# Fitting a nanobody to a DUF559 protein

A glutamate stands out on one helix of our target, a negative charge beside a patch of leucines. The target is a DUF559 domain-containing protein from an Altiarchaeales archaeon, and the binder is a nanobody. Every structure and binding outcome here comes from computation, not experiment.

Target sequence: MISQLAKSVRESLKKALPNTLIKEEEYISYKGQRLFFDFYLPTLHLYVEVQGVQHTEFVEHFHKDASAYRAQKKRDALKKEWCDLNDETLLCIHHNEIPISTADLLLKIEEAQNNG

Starting nanobody: DVQLVESGGGLVQAGGSLRVSCAASGRTFSIPTMGWFRQAPGKEREFVAAIFLRLGVTYYADSVKGRFTISRDSAKNTVYLQMNSLKPEDTAVYYCAARDASLRSSGSLEGNFHYWGQGTQVTVSS

Predicted structure:
């Protein structure tokens, strides 16, 4: 089920790139783990991940303990590693940037593509 | 660095059309985004249009959408702003701006443009 944050980003992606296919809730298998991405834009070779508070700091509500937080950080690192190895770009949009304007989203996509 | 030179400004009657140009020179290989801003007397500079060269996407301020078209000459480092159905409120100095991908991004749209031209005056009479 797509989060409210991810729903907001989805609408921004559609507005920014109205003629671009957006695949939602994409999974890949890597190093024995099933890794989830919120969006994939095949023509841009771009995965988009929407990160709530739990991706940037320990939050009691989302993490049972520090071990769970470290496991999430490891999965985040594996996502980046997989993208790098497969010549895919990973763009992370953090909760504090949402709602994101069309202009800001286009700038972030372009930056991610240039830094790739 | 990058130098931007605007041209094509002038006086035009309301309802008319005008095309302004921006020629970029220098280290342009790291320039993925070019755009237009404008500043009317006594007002803050405002975003008008941008072209994201690698993405092939154009983006417009609501106030000009449907009337203005930003485009690029792929054979030259030149960007155009075609302005149709001009209104007196479009009167401003129009600035060309370019984003350098090698430099840090800013949180503001204007702050993401690192090189600026001197501007060209567009005056729309009623």
């Amino acid at each position: 089920m797509i989060s409210q944050l991810a729903k907001s980003v989805r609408e921004s992606l559609k507005k920014a790139l109205p003629n671009t296919l957006i695949k939602e809730e994409e999974y890949i298998s890597y190093k024995g783990q099933r890794l989830f991405f919120d969006f994939y834009l095949p023509t841009l070779h771009l995965y988009v991940e929407v990160q709530g508070v739990q991706h940037t700091e320990f939050v009691e509500h989302f993490h049972k303990d520090a071990s769970a937080y470290r496991a999430q950080k490891k999965r985040d690192a594996l996502k980046k590693e997989w993208c790098d190895l497969n010549d895919e770009t990973l763009l992370c949009i953090h909760h504090n940037e949402i709602p994101i304007s069309t202009a800001d989203l286009l700038l972030k996509i372009e930056e991610a593509q240039n830094n790739g | 660095d990058v130098q931007l030179v605007e041209s094509g400004g002038g006086l035009v009657q309301a309802g008319g059309s005008l095309r302004v140009s921006c020629a970029a020179s220098g280290r342009t290989f790291s320039i993925p985004t070019m755009g237009w801003f404008r500043q009317a007397p006594g007002k803050e500079r405002e975003f008008v249009a941008a072209i994201f060269l690698r993405l092939g996407v154009t983006y417009y301020a609501d106030s000009v959408k449907g009337r203005f078209t930003i485009s690029r000459d792929s054979a030259k480092n030149t960007v155009y702003l075609q302005m149709n159905s001009l209104k007196p409120e479009d009167t401003a100095v129009y600035y060309c701006a370019a984003r350098d991908a090698s430099l840090r991004s800013s949180g503001s749209l204007e702050g993401n443009f690192h090189y600026w031209g001197q501007g060209t005056q567009v005056t729309v009479s009623s």

Numbering runs sequentially along each chain, not by an antibody scheme. That glutamate is target Glu110, and all three binding loops reach it: Thr33 in CDR1 offers a hydrogen bond, Phe52 in CDR2 lies against it, and Arg99 in CDR3 forms a salt bridge. Each step mutates the best design so far, and only improvements carry forward.

## Pro32 to Met, Arg54 to Leu

Q: Which direction does binding move with Pro32 to Met and Arg54 to Leu?

A: Downward, by prediction. In CDR1, Met32 rests against target Glu110 as proline does. In CDR2, Leu54 touches target Glu110 and Gln113 but cannot replace arginine's hydrogen bond to Asn114. A greasy side chain may suit this polar spot poorly, though neither mutation is tested alone.

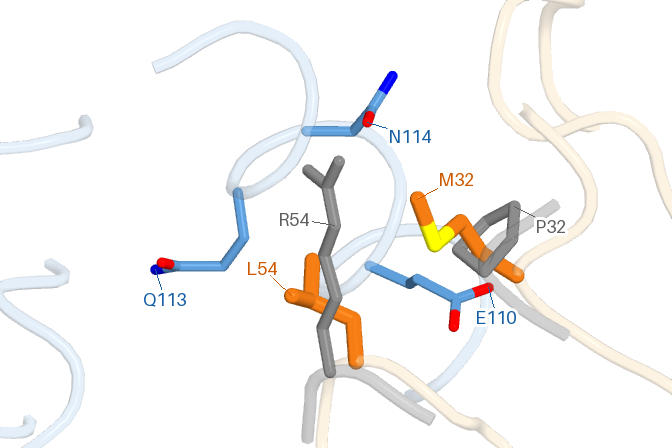
Arg54 to Leu and Pro32 to Met, with old side chains gray, new ones orange, and target Glu110, Gln113 and Asn114 blue. Dashes in these pictures mark polar contacts in a single prediction; some don't hold up in repeat predictions, and the text doesn't count them.

## Ala101 to Thr, Asn112 to Gln

Q: With Ala101 to Thr and Asn112 to Gln, does the binder still hold on as well as before?

A: Yes, about as well, in the model. In CDR3, Thr101 adds a hydrogen bond to target Asn114 and a contact with Glu110, while Gln112 stays against target Leu107. Binder Arg99 gains a salt bridge to target Glu111. The extra polar contacts bring no clear benefit, perhaps because they replace bonds to water, and we keep neither mutation.

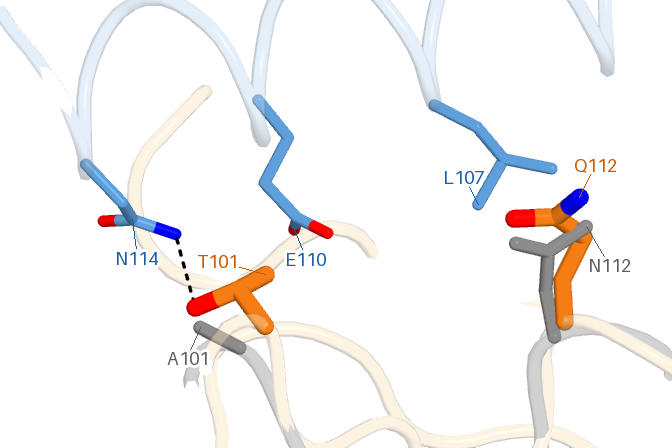
Ala101 to Thr and Asn112 to Gln, with target Leu107, Glu110 and Asn114.

## Pro32 to Asn, Leu55 to Tyr

Q: How is binding affected by Pro32 to Asn and Leu55 to Tyr?

A: Very negatively, the prediction says. Beforehand, binder Pro32 touches target Glu110, and Leu55 in CDR2 touches target Ile109 and Glu110. The variant has no reliable placement, so we cannot read its contacts. Tyrosine may be too bulky here, but that is a guess.

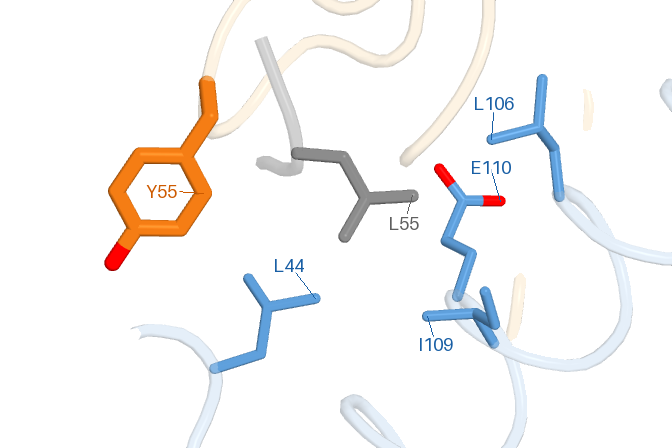
Leu55 to Tyr, overlaid on the earlier pose, with target Leu44, Leu106, Ile109 and Glu110.

## Pro32 to Asn, Phe52 to Tyr

Q: Weaker or stronger: the binder with Pro32 to Asn and Phe52 to Tyr?

A: Neither, as computed. Asn32 still touches target Glu110. Tyr52 keeps the ring's contacts with target Leu106, Leu107 and Glu110 and adds a hydrogen bond to the backbone of Ala103. Other contacts come and go, and binder Arg99 loses its salt bridge to target Glu110, so the changes may cancel. Tolerance of Asn32 here casts suspicion on Tyr55 in the previous step. The starting design stays.

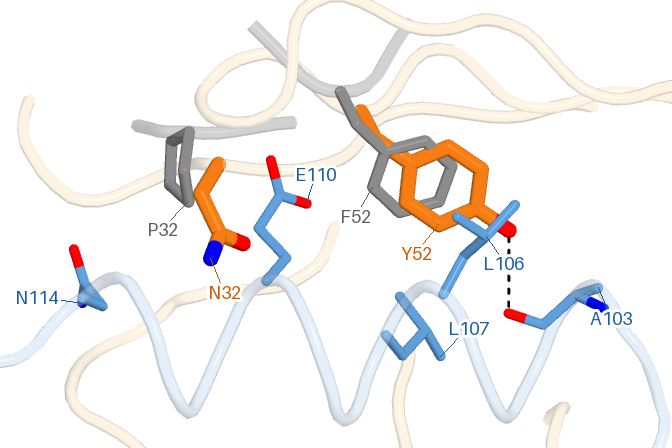
Phe52 to Tyr and Pro32 to Asn, with target Ala103, Leu106, Leu107 and Glu110.

## Phe52 to Ile, Leu55 to Gly

Q: Should we worry about Phe52 to Ile with Leu55 to Gly?

A: Yes, binding is predicted to worsen. Ile52 meets target Ile109 and Glu110 but leaves Leu106 and Leu107, and Gly55 only grazes target Leu44 and Gln113. The binder shifts, and its Val57 and Tyr59 lose target Leu106 and Ala103, respectively. Shrinking two hydrophobic side chains probably unseats CDR2.

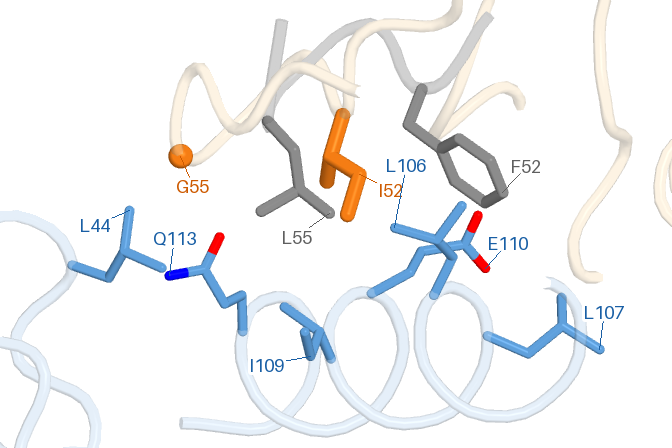
Phe52 to Ile and Leu55 to Gly, with target Leu44, Leu106, Leu107, Ile109 and Glu110.

## Phe52 to Ile, Arg54 to Glu

Q: Which way does binding move with Phe52 to Ile and Arg54 to Glu?

A: Sharply downward in the prediction, with no trustworthy complex to inspect. We remove both the ring that covers target Leu106 and Leu107 and the arginine that bonds to target Asn114. The new negative charge might also repel target Glu110.

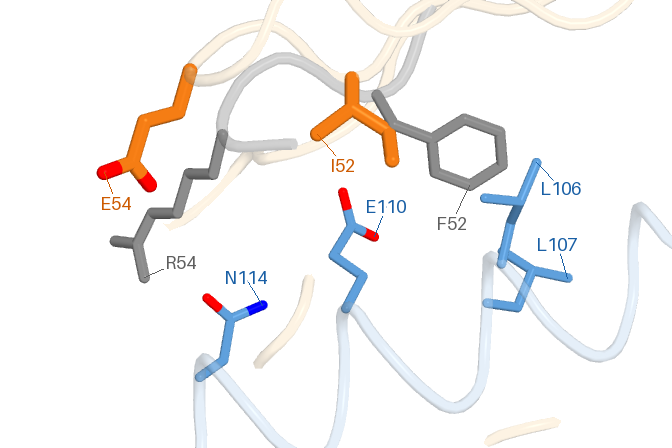
Phe52 to Ile and Arg54 to Glu, overlaid on the earlier pose, with target Leu106, Leu107, Glu110 and Asn114.

## Leu55 to Ala

Q: Does the Leu55 to Ala variant hold onto the target as well as before?

A: No, it is predicted to hold on far less well, and its position becomes uncertain. Leucine reaches target Ile109 and Glu110, while alanine offers only a methyl group. This version of CDR2 seems to depend on that reach.

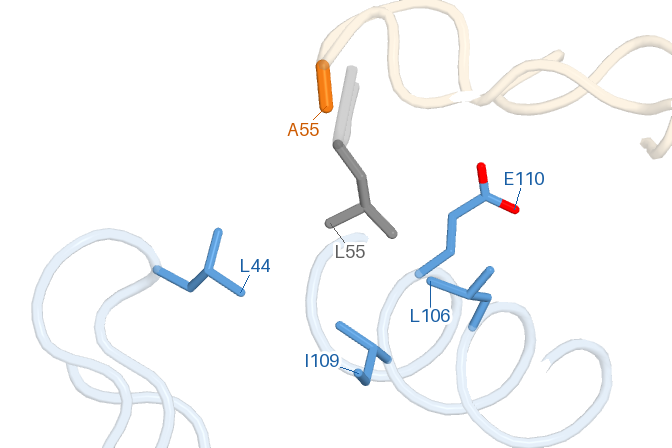
Leu55 to Ala, overlaid on the earlier pose, with target Leu44, Leu106, Ile109 and Glu110.

## Leu53 to Phe, Val57 to Ala

Q: How do Leu53 to Phe and Val57 to Ala affect binding?

A: Positively, by prediction, and this becomes the best design so far. Neither side chain at position 53 makes steady contact with the target. Ala57 keeps valine's contact with target Leu106, which binder Leu55 now reaches too. The smaller residue may let CDR2 settle differently, or Phe53 may shape the loop; we cannot separate the two.

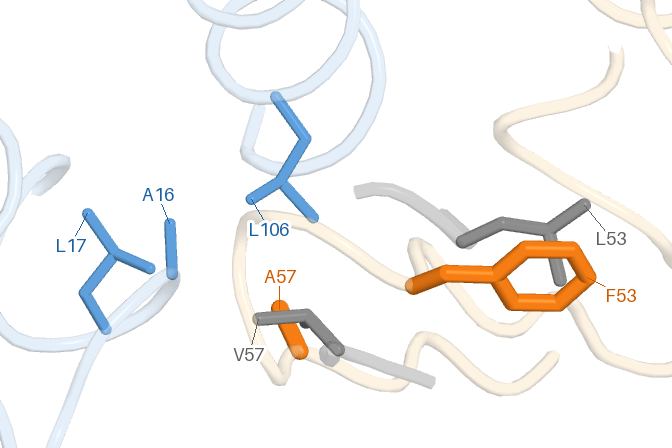
Val57 to Ala and Leu53 to Phe, with target Ala16, Leu17 and Leu106.

## Leu55 to Ala, Asn112 to Ser

Q: Weaker or stronger: this new binder with Leu55 to Ala and Asn112 to Ser?

A: Stronger, in the model, and both carry forward. Where Leu55 touches target Leu44, Leu106 and Ile109, Ala55 touches only Leu44. Ser112 stays against target Leu107. Binder Arg54 now lies along target Gln113 and hydrogen-bonds to its backbone, and binder Tyr59 gains target Leu106. Alanine is costly in the starting design, so its effect appears to depend on the other mutations. Here it may let its neighbours move closer.

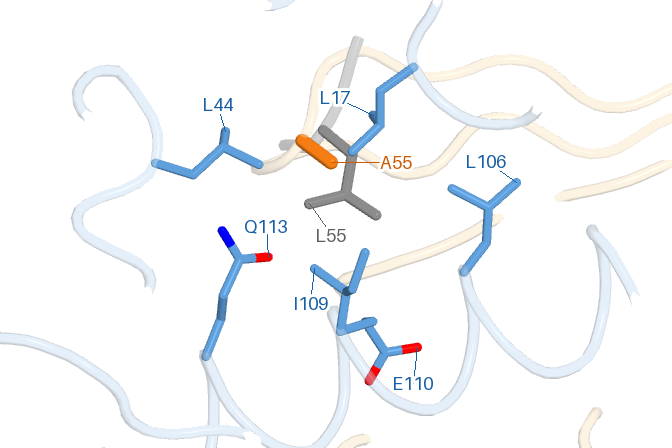
Leu55 to Ala, with target Leu44, Leu106, Ile109 and Gln113.

## Ala55 to Lys, Tyr59 to Asn

Q: Is there reason to worry about Ala55 to Lys with Tyr59 to Asn?

A: Yes, predicted binding falls steeply, and no dependable arrangement emerges. Lysine brings length and charge to where alanine meets target Leu44. Asparagine removes the CDR2 ring lying across target Thr102, Ala103 and Leu106. Either could spoil a largely nonpolar contact.

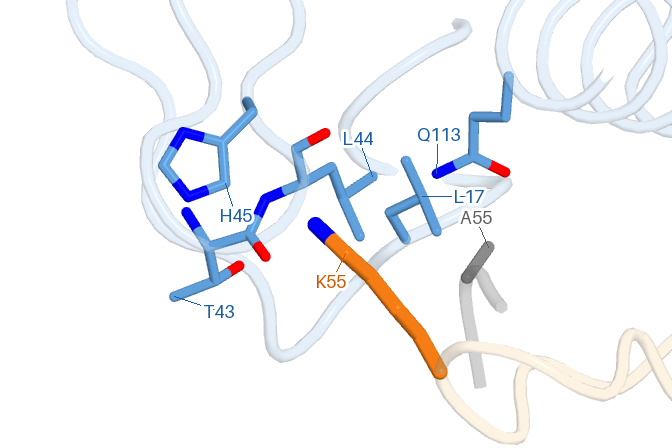
Ala55 to Lys, overlaid on the earlier pose, with target Leu17, Leu44, His45 and Gln113.

## Ser112 to Arg

Q: Which direction does binding take with Ser112 to Arg?

A: Upward, as computed, and we keep it. Arg112 retains serine's contact with target Leu107 and adds a salt bridge to Asp104. Asparagine, glutamine and serine all touch that leucine too, so the gain probably comes from a positive charge long enough to reach the aspartate.

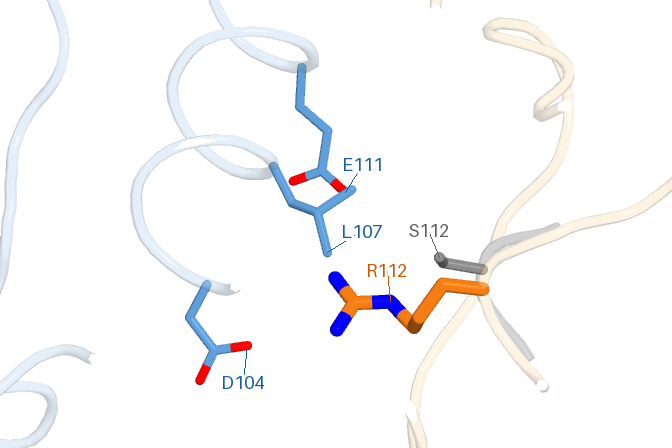
Ser112 to Arg, with target Asp104, Leu107 and Glu111.

## Phe52 to Met, Ser102 to Asn

Q: Does the binder hold on as well with Phe52 to Met and Ser102 to Asn?

A: No, far less well, according to the model, which cannot place it with confidence. Ser102 in CDR3 has no steady target contact to lose, whereas Phe52 covers target Leu106 and Leu107. Trading that rigid ring for a flexible chain is the likelier cause.

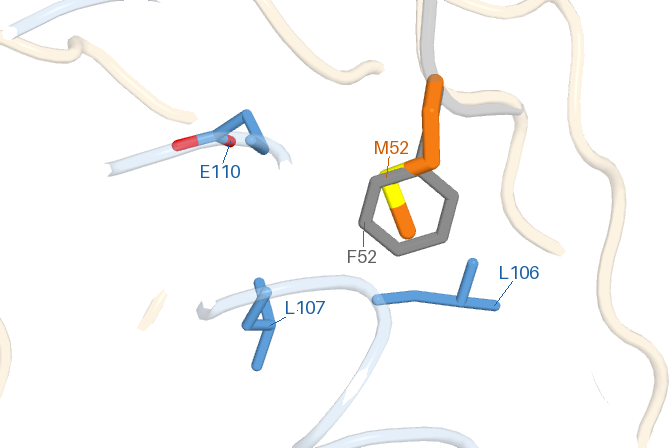
Phe52 to Met, overlaid on the earlier pose, with target Leu106, Leu107 and Glu110.

## Pro32 to Ile, Phe52 to Met

Q: How is binding affected by Pro32 to Ile and Phe52 to Met?

A: Very negatively, by prediction, again without a settled pose. Replacing proline beside target Glu110 may loosen CDR1. Still, Met52 is common to both steps, which strengthens our suspicion that the target's leucines need the ring.

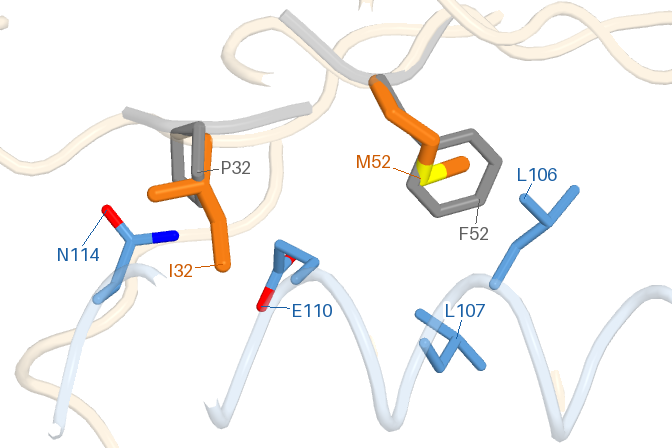
Phe52 to Met and Pro32 to Ile, overlaid on the earlier pose, with target Leu106, Leu107 and Glu110.

## Ala55 to Leu

Q: Weaker or stronger: the binder with Ala55 to Leu?

A: Much weaker, as modelled. Yet leucine keeps alanine's contact with target Leu44 and regains Leu106 and Ile109, so the contacts do not explain the loss. Touching more of the target need not mean fitting it better.

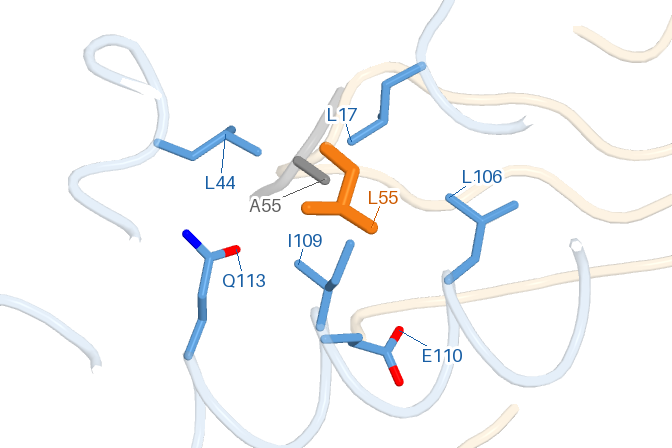
Ala55 to Leu, with target Leu44, Leu106 and Ile109.

## Tyr59 to Val

Q: Should Tyr59 to Val worry us?

A: Yes, binding is expected to weaken. Val59 still meets target Thr102 and Ala103 but loses Leu106. Valine is hydrophobic, but apparently too short to span the same surface as tyrosine.

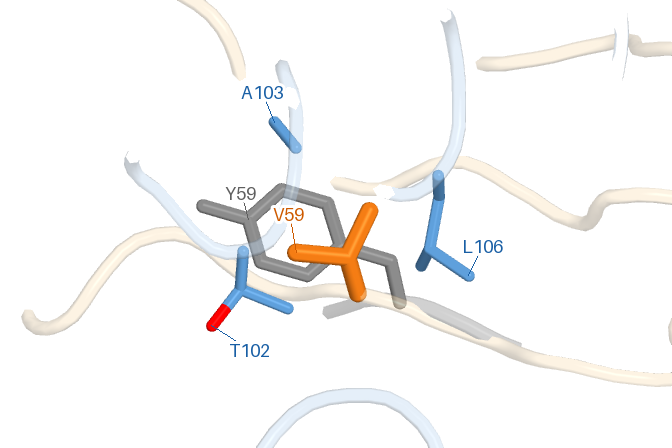
Tyr59 to Val, with target Thr102, Ala103 and Leu106.

## Phe52 to Ile, Ala57 to Arg

Q: Where does binding go with Phe52 to Ile and Ala57 to Arg?

A: Far downward, in the prediction, leaving no credible complex. Both original residues touch target Leu106. Losing the ring and bringing a large charged group toward that leucine could each do harm.

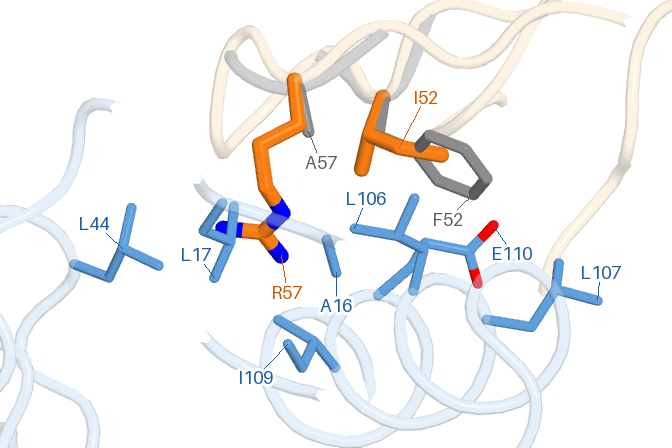
Ala57 to Arg and Phe52 to Ile, overlaid on the earlier pose, with target Leu17, Leu44, Leu106 and Leu107.

## What this target wants

The best design overall comes from the Ser112 to Arg step. Relative to the start, it carries Leu53 to Phe, Leu55 to Ala, Val57 to Ala and Asn112 to Arg. Its predicted binding is far better, and its interface is modelled with confidence.

Final nanobody: DVQLVESGGGLVQAGGSLRVSCAASGRTFSIPTMGWFRQAPGKEREFVAAIFFRAGATYYADSVKGRFTISRDSAKNTVYLQMNSLKPEDTAVYYCAARDASLRSSGSLEGRFHYWGQGTQVTVSS

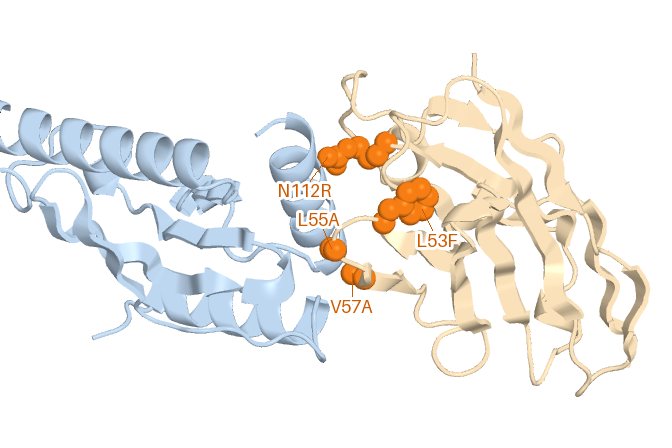
The final complex, with the target pale blue, the binder pale orange and side chains that differ from the start as orange spheres.

The predictions favor aromatic rings over the target's hydrophobic patch: binder Phe52 on target Leu106 and Leu107, and binder Tyr59 across target Thr102, Ala103 and Leu106. Tyrosine appears tolerated at 52. Nearby, they favor alanine at binder positions 55 and 57, alongside Phe53, although the starting design prefers leucine at 55.

Around that patch, they favor polar partners. Binder Arg112 pairs with target Asp104, and binder Arg99 with target Glu110 and Glu111. Binder Thr33 hydrogen-bonds to target Glu110, and binder Arg54 to the backbone of target Gln113.

They argue against shortening binder Tyr59 or restoring Leu55 in the final loop. On the evidence of paired mutations only, they also discourage losing the ring at 52, replacing Arg54, or placing long charged side chains at 55 or 57.